An exposed β-strand offers a binder a row of backbone hydrogen bonds, but much the same row as any other strand. Recognition must also accommodate the side chains, which at this site on a TonB-dependent receptor mixed acids and arginines with methionines and tryptophan. The binder was an 85-residue minibinder. All structures and binding effects described here were computed, not measured, and may be mistaken.

Target sequence: MTVADPDNAGYYIQSGQQRARGLEMDMVWEPSLAFSLLANYAHTDTRDDGTSPGDRVARGPDNSGRIAARYRILSGPAQGLGVGAGVTAVSPRELTLPNTIALPGYAVFDAQASYDVGRFTLGLSLVNLTGRKAWDPSSYMGYPVVAPNQPRSTYVTLKMDLK

Starting binder: DLGNEYLKIRYWDPDIGIRLTIILDPEGTFTFFIRSKSPELKRDYKRRSPELVKKANEITGEKFRYKIYLAKGPGEYELVEEKNN

Modelled complex:
Amino acid sequence: MTVADPDNAGYYIQSGQQRARGLEMDMVWEPSLAFSLLANYAHTDTRDDGTSPGDRVARGPDNSGRIAARYRILSGPAQGLGVGAGVTAVSPRELTLPNTIALPGYAVFDAQASYDVGRFTLGLSLVNLTGRKAWDPSSYMGYPVVAPNQPRSTYVTLKMDLK
Amino acid sequence: DLGNEYLKIRYWDPDIGIRLTIILDPEGTFTFFIRSKSPELKRDYKRRSPELVKKANEITGEKFRYKIYLAKGPGEYELVEEKNN
């Protein structure tokens, strides 16, 4: 019996000349209809071809992960209310080679709430709850630059089930 | 069904030429997807996969089942071994 590849393969083909090995773990745990837990972790060990060429400046972190939980009220006067929180953490990252400038690791917290009323869902999301400023690697026209991570932000959403 | 609960592990190492995906679903089945251009590595990981499930059963006290798929081409896998209980 033949099945399709369950992964989004092509990591090597997309990166071309860069070699990387790694480990990724994903977990979803829903012990009840009211509670869910998501976790993921990634470790990547990227190697150059025996040197530290200066054109490899925008690397992802060697270690990264997220854990998030959500709880929903399924009955009673508050039926349809959901709340959730999560944390995302990354290890220190390199900006340039061979000038091994590294950005420090960081962790940011987020929270969200939602409420279902009939066909509508009202949502509130808080991103980067601690307001921690951090910088992520980026590139602009082939030059190494840094960009701030998402600042503390509040989002309000309204969704309608259009049947 | 790979609905809402699962554990998924992906490992890849281009220096030895292996890509491995392991999924544990809520029904208690480990599914192994083994990709390598080396016939020796494919045989080695196929042989090791049931041993991993046996170890998991010893540690947890469970009776996990398994399926093992080997790569047959880009984006394709073929079932080559299966144990139901």

In the starting model, the binder's first strand paired with the target from Gly22 to Val28, while its fifth strand and the preceding loop lay along target Met1 to Asp5. Each mutant was made from, and compared with, the incumbent, meaning the best design up to that point.

## Position 10

With arginine 10 changed to lysine, the binder was predicted to perform on par with the starting design. This first-strand arginine had formed salt bridges with target Asp7 and Glu24. Lysine kept the bridge and backbone hydrogen bond to Glu24 but let go of Asp7, suggesting that spanning both acids was unnecessary.

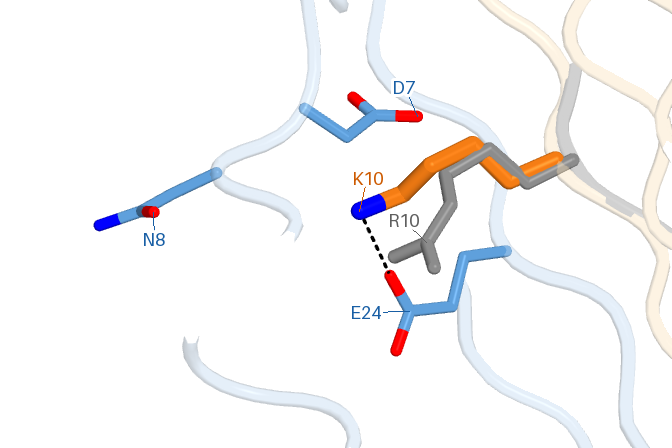
Arginine 10 to lysine near target Asp7 and Glu24, with the old side chain gray, the new one orange and target residues blue. Here and below, any dashes link polar atoms that lie close in one sampled model; some don't hold up in repeat predictions, and the text doesn't count them.

## Positions 5 and 77

The mutant combining glutamate 5 to aspartate with tyrosine 77 to phenylalanine engaged the target, as modelled, about as strongly as the incumbent. Binder Asp5 still lay against target Trp29 and Glu30, although close to the latter's like charge. In the fifth strand, Phe77 retained contact with target Asp5 but lost Pro6 and the backbone bond to Val3.

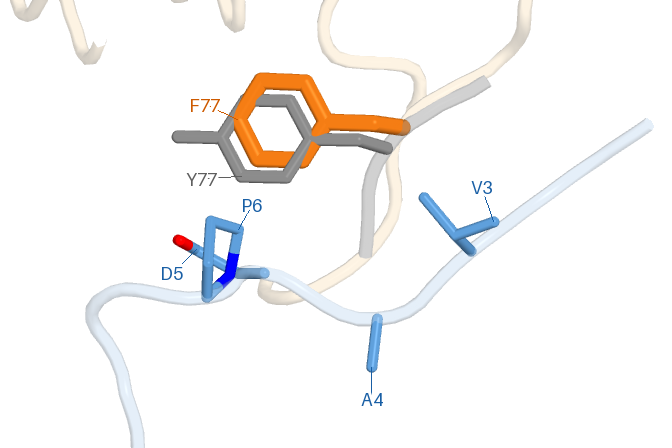
Tyrosine 77 to phenylalanine beside target Val3, Asp5 and Pro6.

## Position 10 again

Changing arginine 10 to histidine was expected to leave an equally good binder. Histidine, shorter and usually neutral, kept only the backbone bond to target Glu24, and binder Lys8 also lost its salt bridge to target Asp7. A new bridge from binder Asp15 to target Arg19 may have compensated, or the lost ion pairs may have been worth little.

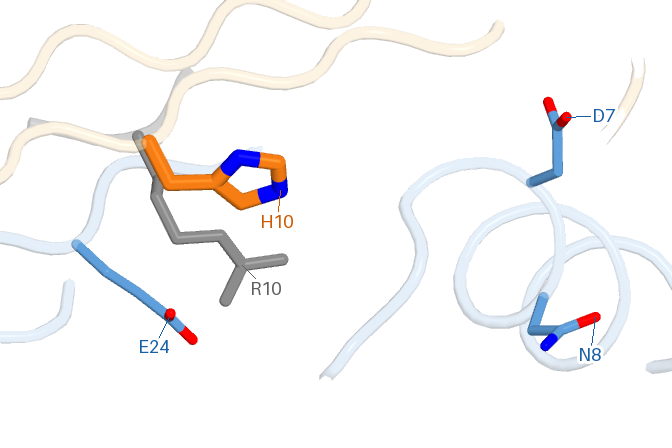
Arginine 10 to histidine near target Asp7 and Glu24.

## Positions 8 and 77

Lysine 8 to isoleucine, together with tyrosine 77 to aspartate, gave a predicted performance level with the incumbent's. Binder Ile8 kept the backbone bond to target Asp26 but could not ion-pair with Asp7, and binder Asp77 made no lasting contact. The binder shifted, losing contacts with target Val3, Asp5 and Pro6 while gaining a salt bridge to target Arg19. The contacts did not explain why so much could be given up.

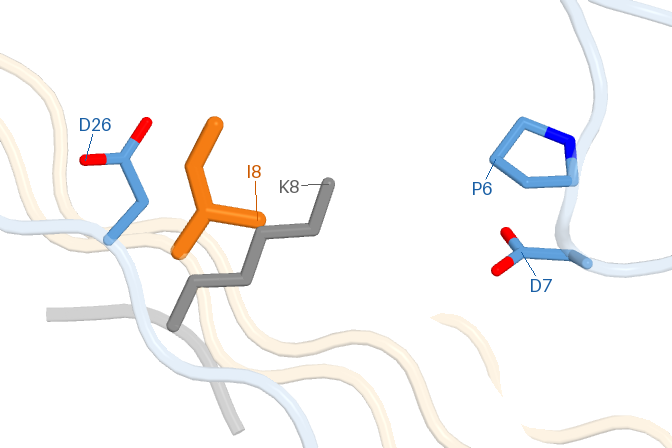
Lysine 8 to isoleucine near target Pro6, Asp7 and Asp26.

## Position 33

The phenylalanine 33 to tyrosine mutant was computed to bind about as strongly as the incumbent. The third-strand ring had rested on target Pro6; with a hydroxyl added, it only grazed target Met1 and Val3. Binder Asn4 gained a backbone bond to target Glu30, perhaps offsetting hydrogen bonds lost by binder Thr21 and Leu79.

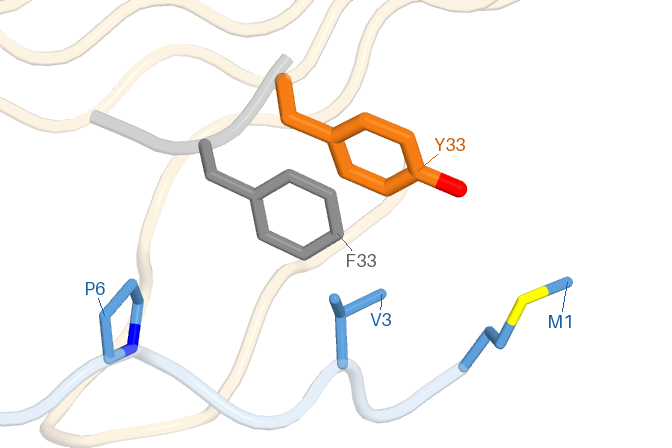
Phenylalanine 33 to tyrosine near target Met1, Val3 and Pro6.

## Positions 10 and 12

Introducing arginine 10 to tyrosine and tryptophan 12 to tyrosine left predicted binding about the same. Binder Tyr10 lay against target Glu24 without the former salt bridges. The smaller ring at position 12 gave up target Ala20 and Leu23 but still covered Arg21, Gly22 and Glu24. Both positions kept their strand pairing, which may have sufficed alongside a new bridge from binder Asp15 to target Arg19.

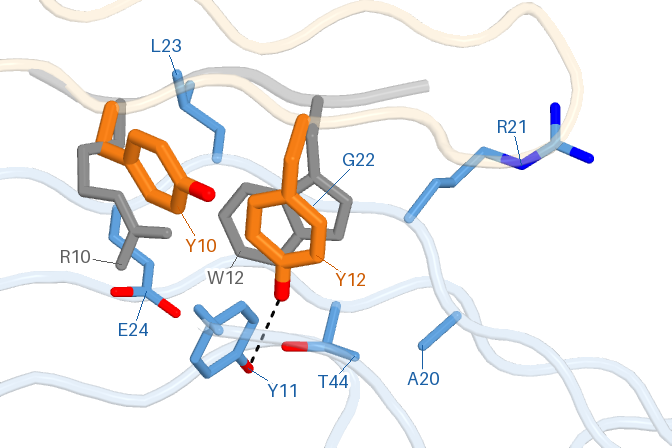
Arginine 10 to tyrosine and tryptophan 12 to tyrosine along target Ala20 to Glu24.

## Position 21

The threonine 21 to lysine mutant performed on par with the incumbent in the calculation. This second-strand threonine had hydrogen-bonded to target Asp7, whereas the longer, cationic lysine formed salt bridges with target Asp5 and Asp7. Binder Phe33 and Tyr77 meanwhile came away from target Pro6, so better charge pairing may have been paid for in lost packing.

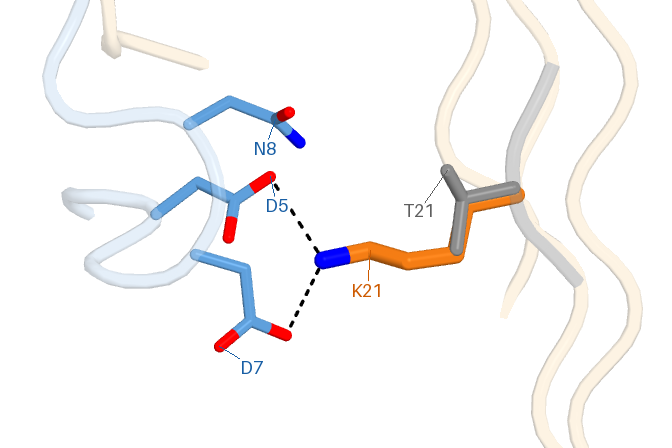
Threonine 21 to lysine near target Asp5, Asp7 and Asn8.

## Positions 4 and 8

With asparagine 4 to proline and lysine 8 to isoleucine, the binder was modelled as engaging the target about as strongly as before. Proline lost the hydrogen bond to target Glu30, and isoleucine the salt bridge to target Asp7. The binder shifted and shed hydrogen bonds near the target's N-terminus, possibly balanced by new salt bridges from binder Arg10 and Asp15 to target Asp26 and Arg19, respectively.

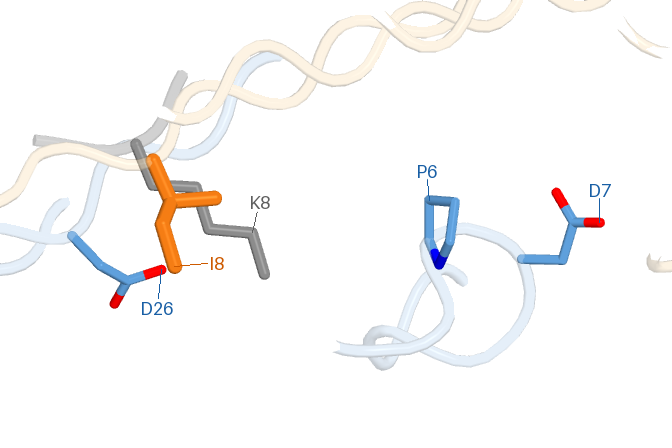
Lysine 8 to isoleucine with target Pro6, Asp7 and Asp26.

## Position 21 again

Changing threonine 21 to valine was predicted to give an equally good binder. Valine has a similar shape but no hydroxyl, and it merely brushed target Pro6 and Asp7. The hydrogen bond to Asp7 disappeared, as did that residue's bridge to binder Lys8, implying that neither was essential. The starting design remained the incumbent.

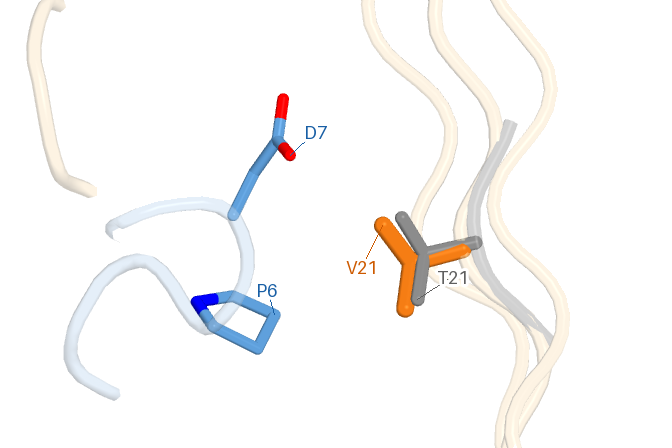
Threonine 21 to valine beside target Pro6 and Asp7.

## Positions 14 and 75

The mutant carrying proline 14 to aspartate and glycine 75 to aspartate was predicted to outperform the incumbent, and replaced it. In a binder loop, Pro14 had leaned on target Ala20 and Arg21. Aspartate, which has the amide hydrogen that proline lacks, formed a backbone bond with Ala20, while binder Asp75 simply kept glycine's backbone bond to target Asp5. Extended strand pairing was a plausible cause, though neither substitution was tested alone.

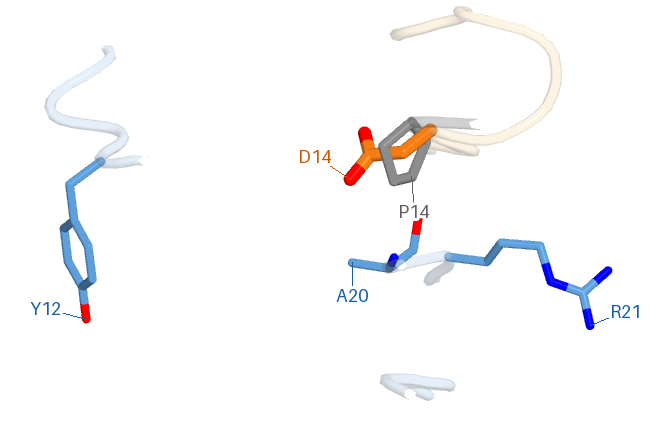
Proline 14 to aspartate near target Tyr12, Ala20 and Arg21.

## Positions 11 and 13

With tyrosine 11 to glycine and aspartate 13 to serine, the binder was computed to engage the target less strongly than the new incumbent, and the pair was dropped. Binder Ser13 lost aspartate's close contact with target Arg21. Position 11 hardly met target Gly22 and Leu23 in either form, but flexible glycine is a poor strand former and may have loosened the pairing strand. Either substitution could have been responsible.

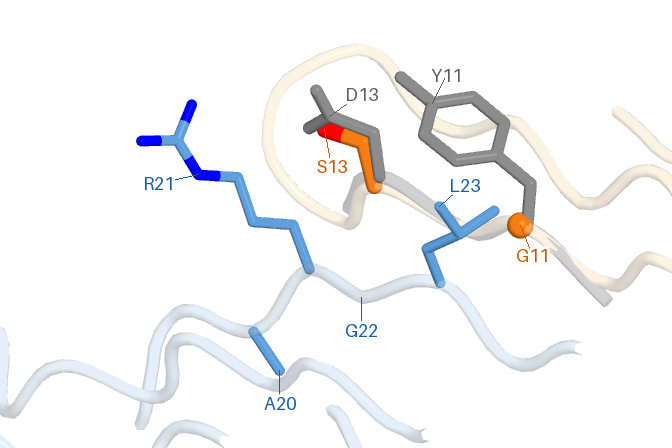
Tyrosine 11 to glycine and aspartate 13 to serine along target Ala20 to Leu23.

## Position 5

Changing glutamate 5 to leucine produced a far stronger predicted binder, which became the incumbent. In the preceding incumbent, the glutamate had only skimmed target Val28. Leucine settled against target Met27 and Trp29, and binder Leu2 and Asn4 gained backbone hydrogen bonds to target Trp29 and Glu30. Binder Arg10 also drew against target Asp7.

A thioether and an indole present a largely nonpolar surface, which leucine can cover without the cost of stripping water from a carboxylate. Such burial probably secured this end of the strand. Consistent with that, the earlier mutant with aspartate here had kept the charge and gained nothing.

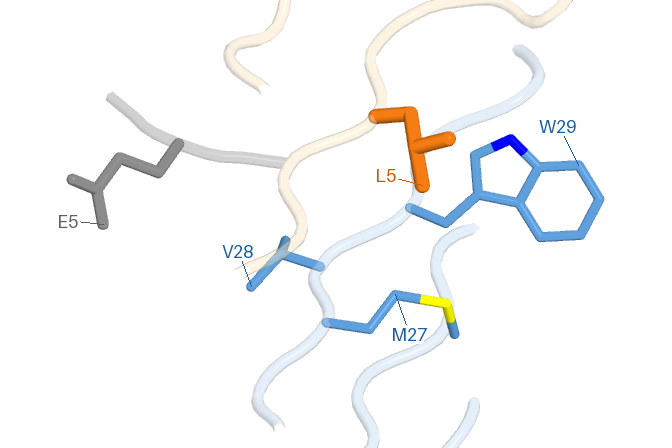
Glutamate 5 to leucine near target Met27, Val28 and Trp29, with the old binder superimposed on the new pose.

## Positions 35 and 72

Arginine 35 to lysine, paired with lysine 72 to asparagine, was predicted to perform on par with the incumbent. Binder Lys35 preserved the third strand's salt bridge to target Asp5, so either cation apparently served. Position 72, in the fourth strand, remained at the fringe of target Thr2.

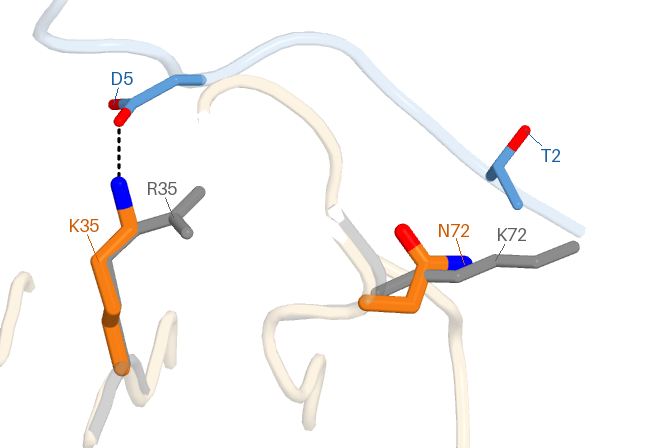
Arginine 35 to lysine and lysine 72 to asparagine near target Thr2 and Asp5.

## Positions 8 and 79

The mutant with lysine 8 to isoleucine and leucine 79 to lysine matched the incumbent in modelled binding strength. Binder Ile8 again kept its backbone bond to target Asp26 without the bridge to Asp7. Binder Lys79 lost leucine's packing and backbone bond with target Met1, and the binder shifted, shedding further contacts with target Pro6 and Asp7. The target's N-terminal segment again appeared forgiving.

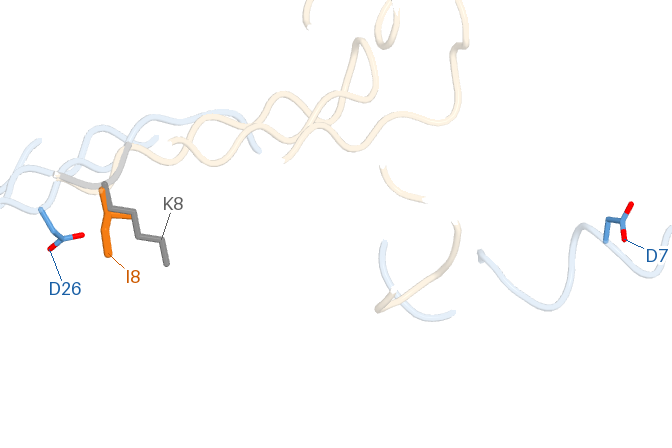
Lysine 8 to isoleucine near target Asp7 and Asp26.

## Positions 10 and 21

Introducing arginine 10 to isoleucine and threonine 21 to tyrosine was expected to leave a weaker binder, and neither was kept. Binder Ile10 retained only the backbone bond to target Glu24. Binder Tyr21 lay on target Pro6 and Asp7 and hydrogen-bonded to the latter, which lost its bridge to binder Lys8. The histidine 10 mutant had tolerated losing the same salt bridges, so their loss was an incomplete explanation. A nonpolar side chain among acids, the bulk of tyrosine, or both may have mattered.

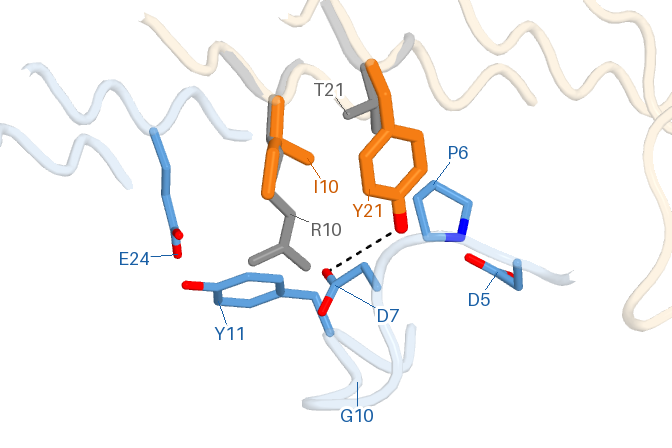
Arginine 10 to isoleucine and threonine 21 to tyrosine near target Pro6, Asp7 and Glu24.

## Positions 39 and 75

With proline 39 to aspartate and aspartate 75 to glycine, computed performance stayed level with the incumbent's. Position 39, in the binder's helix, had no stable target contact either way, and the restored glycine kept the backbone bond to target Asp5. This pointed, indirectly, to binder Asp14 as the source of the earlier paired gain.

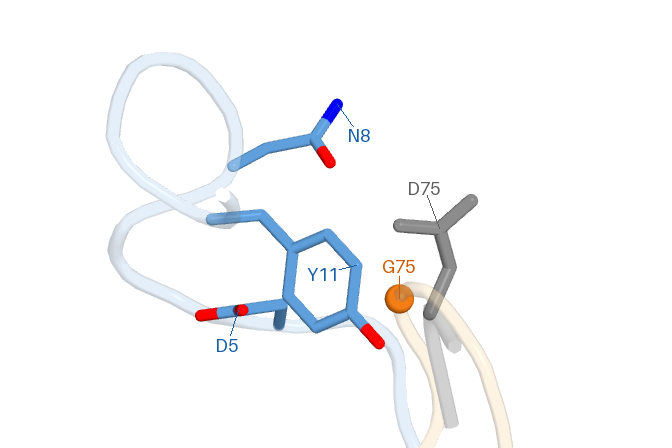
Aspartate 75 to glycine near target Asp5, Asn8 and Tyr11.

## Positions 19 and 33

The mutant combining arginine 19 to lysine with phenylalanine 33 to tyrosine was predicted to engage the target about as strongly as the incumbent. Binder Arg19 had rested against target Tyr11, and binder Phe33 against target Val3 and Pro6. Neither replacement held a persistent contact, and binder Glu78 left target Thr2, suggesting that these interactions contributed little.

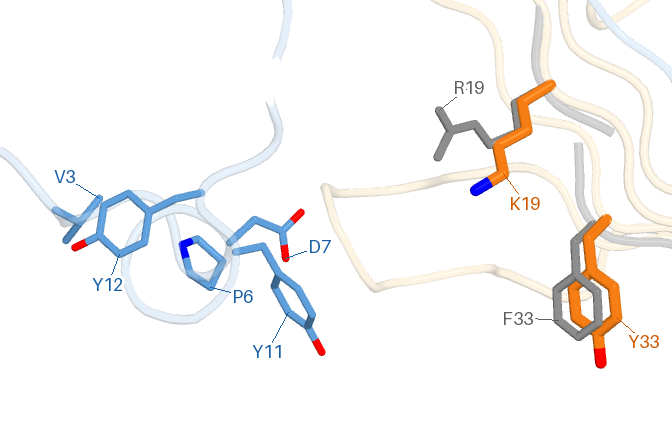
Arginine 19 to lysine and phenylalanine 33 to tyrosine near target Val3, Pro6 and Tyr11.

## Position 65

Changing arginine 65 to proline left an equally good binder by prediction. Neither residue made sustained contact with the target from this fourth-strand position. Proline often disrupts strands, but no cost to modelled binding was evident here.

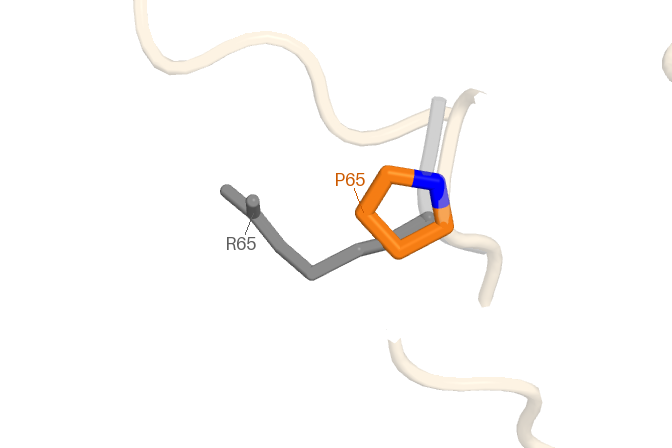
Arginine 65 to proline, with no target residue close enough to be drawn.

## What the site favored

The best design overall carried glutamate 5 to leucine, proline 14 to aspartate and glycine 75 to aspartate. It was predicted to bind far better than the starting design, and its interface was modelled with confidence.

Final binder: DLGNLYLKIRYWDDDIGIRLTIILDPEGTFTFFIRSKSPELKRDYKRRSPELVKKANEITGEKFRYKIYLAKGPDEYELVEEKNN

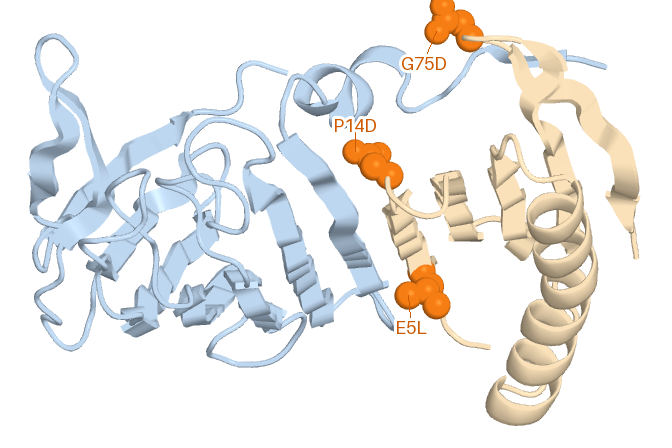
The final complex, with the target pale blue, the binder pale orange and the side chains that differ from the start as orange spheres.

The predictions favored a binder whose first strand and flanking loops paired with the target backbone from Ala20 to Glu30. The clearest side-chain preference was for nonpolar leucine over an acid at binder position 5, covering target Met27 and Trp29, with binder Leu7 also against Met27. At the other end, position 14 appeared to benefit from a residue able to donate a backbone hydrogen bond, such as aspartate. Between them, binder positions 6, 8, 10 and 12 supplied backbone pairing, with an aromatic ring at 12, tryptophan or tyrosine, lying across the target strand.

Individual salt bridges from binder positions 8 and 10 were dispensable, as were many contacts with the target's N-terminal segment. Besides an acid at position 5 and probably proline at 14, the predictions argued against two combinations whose members were never tested separately: glycine 11 with serine 13, and isoleucine 10 with tyrosine 21.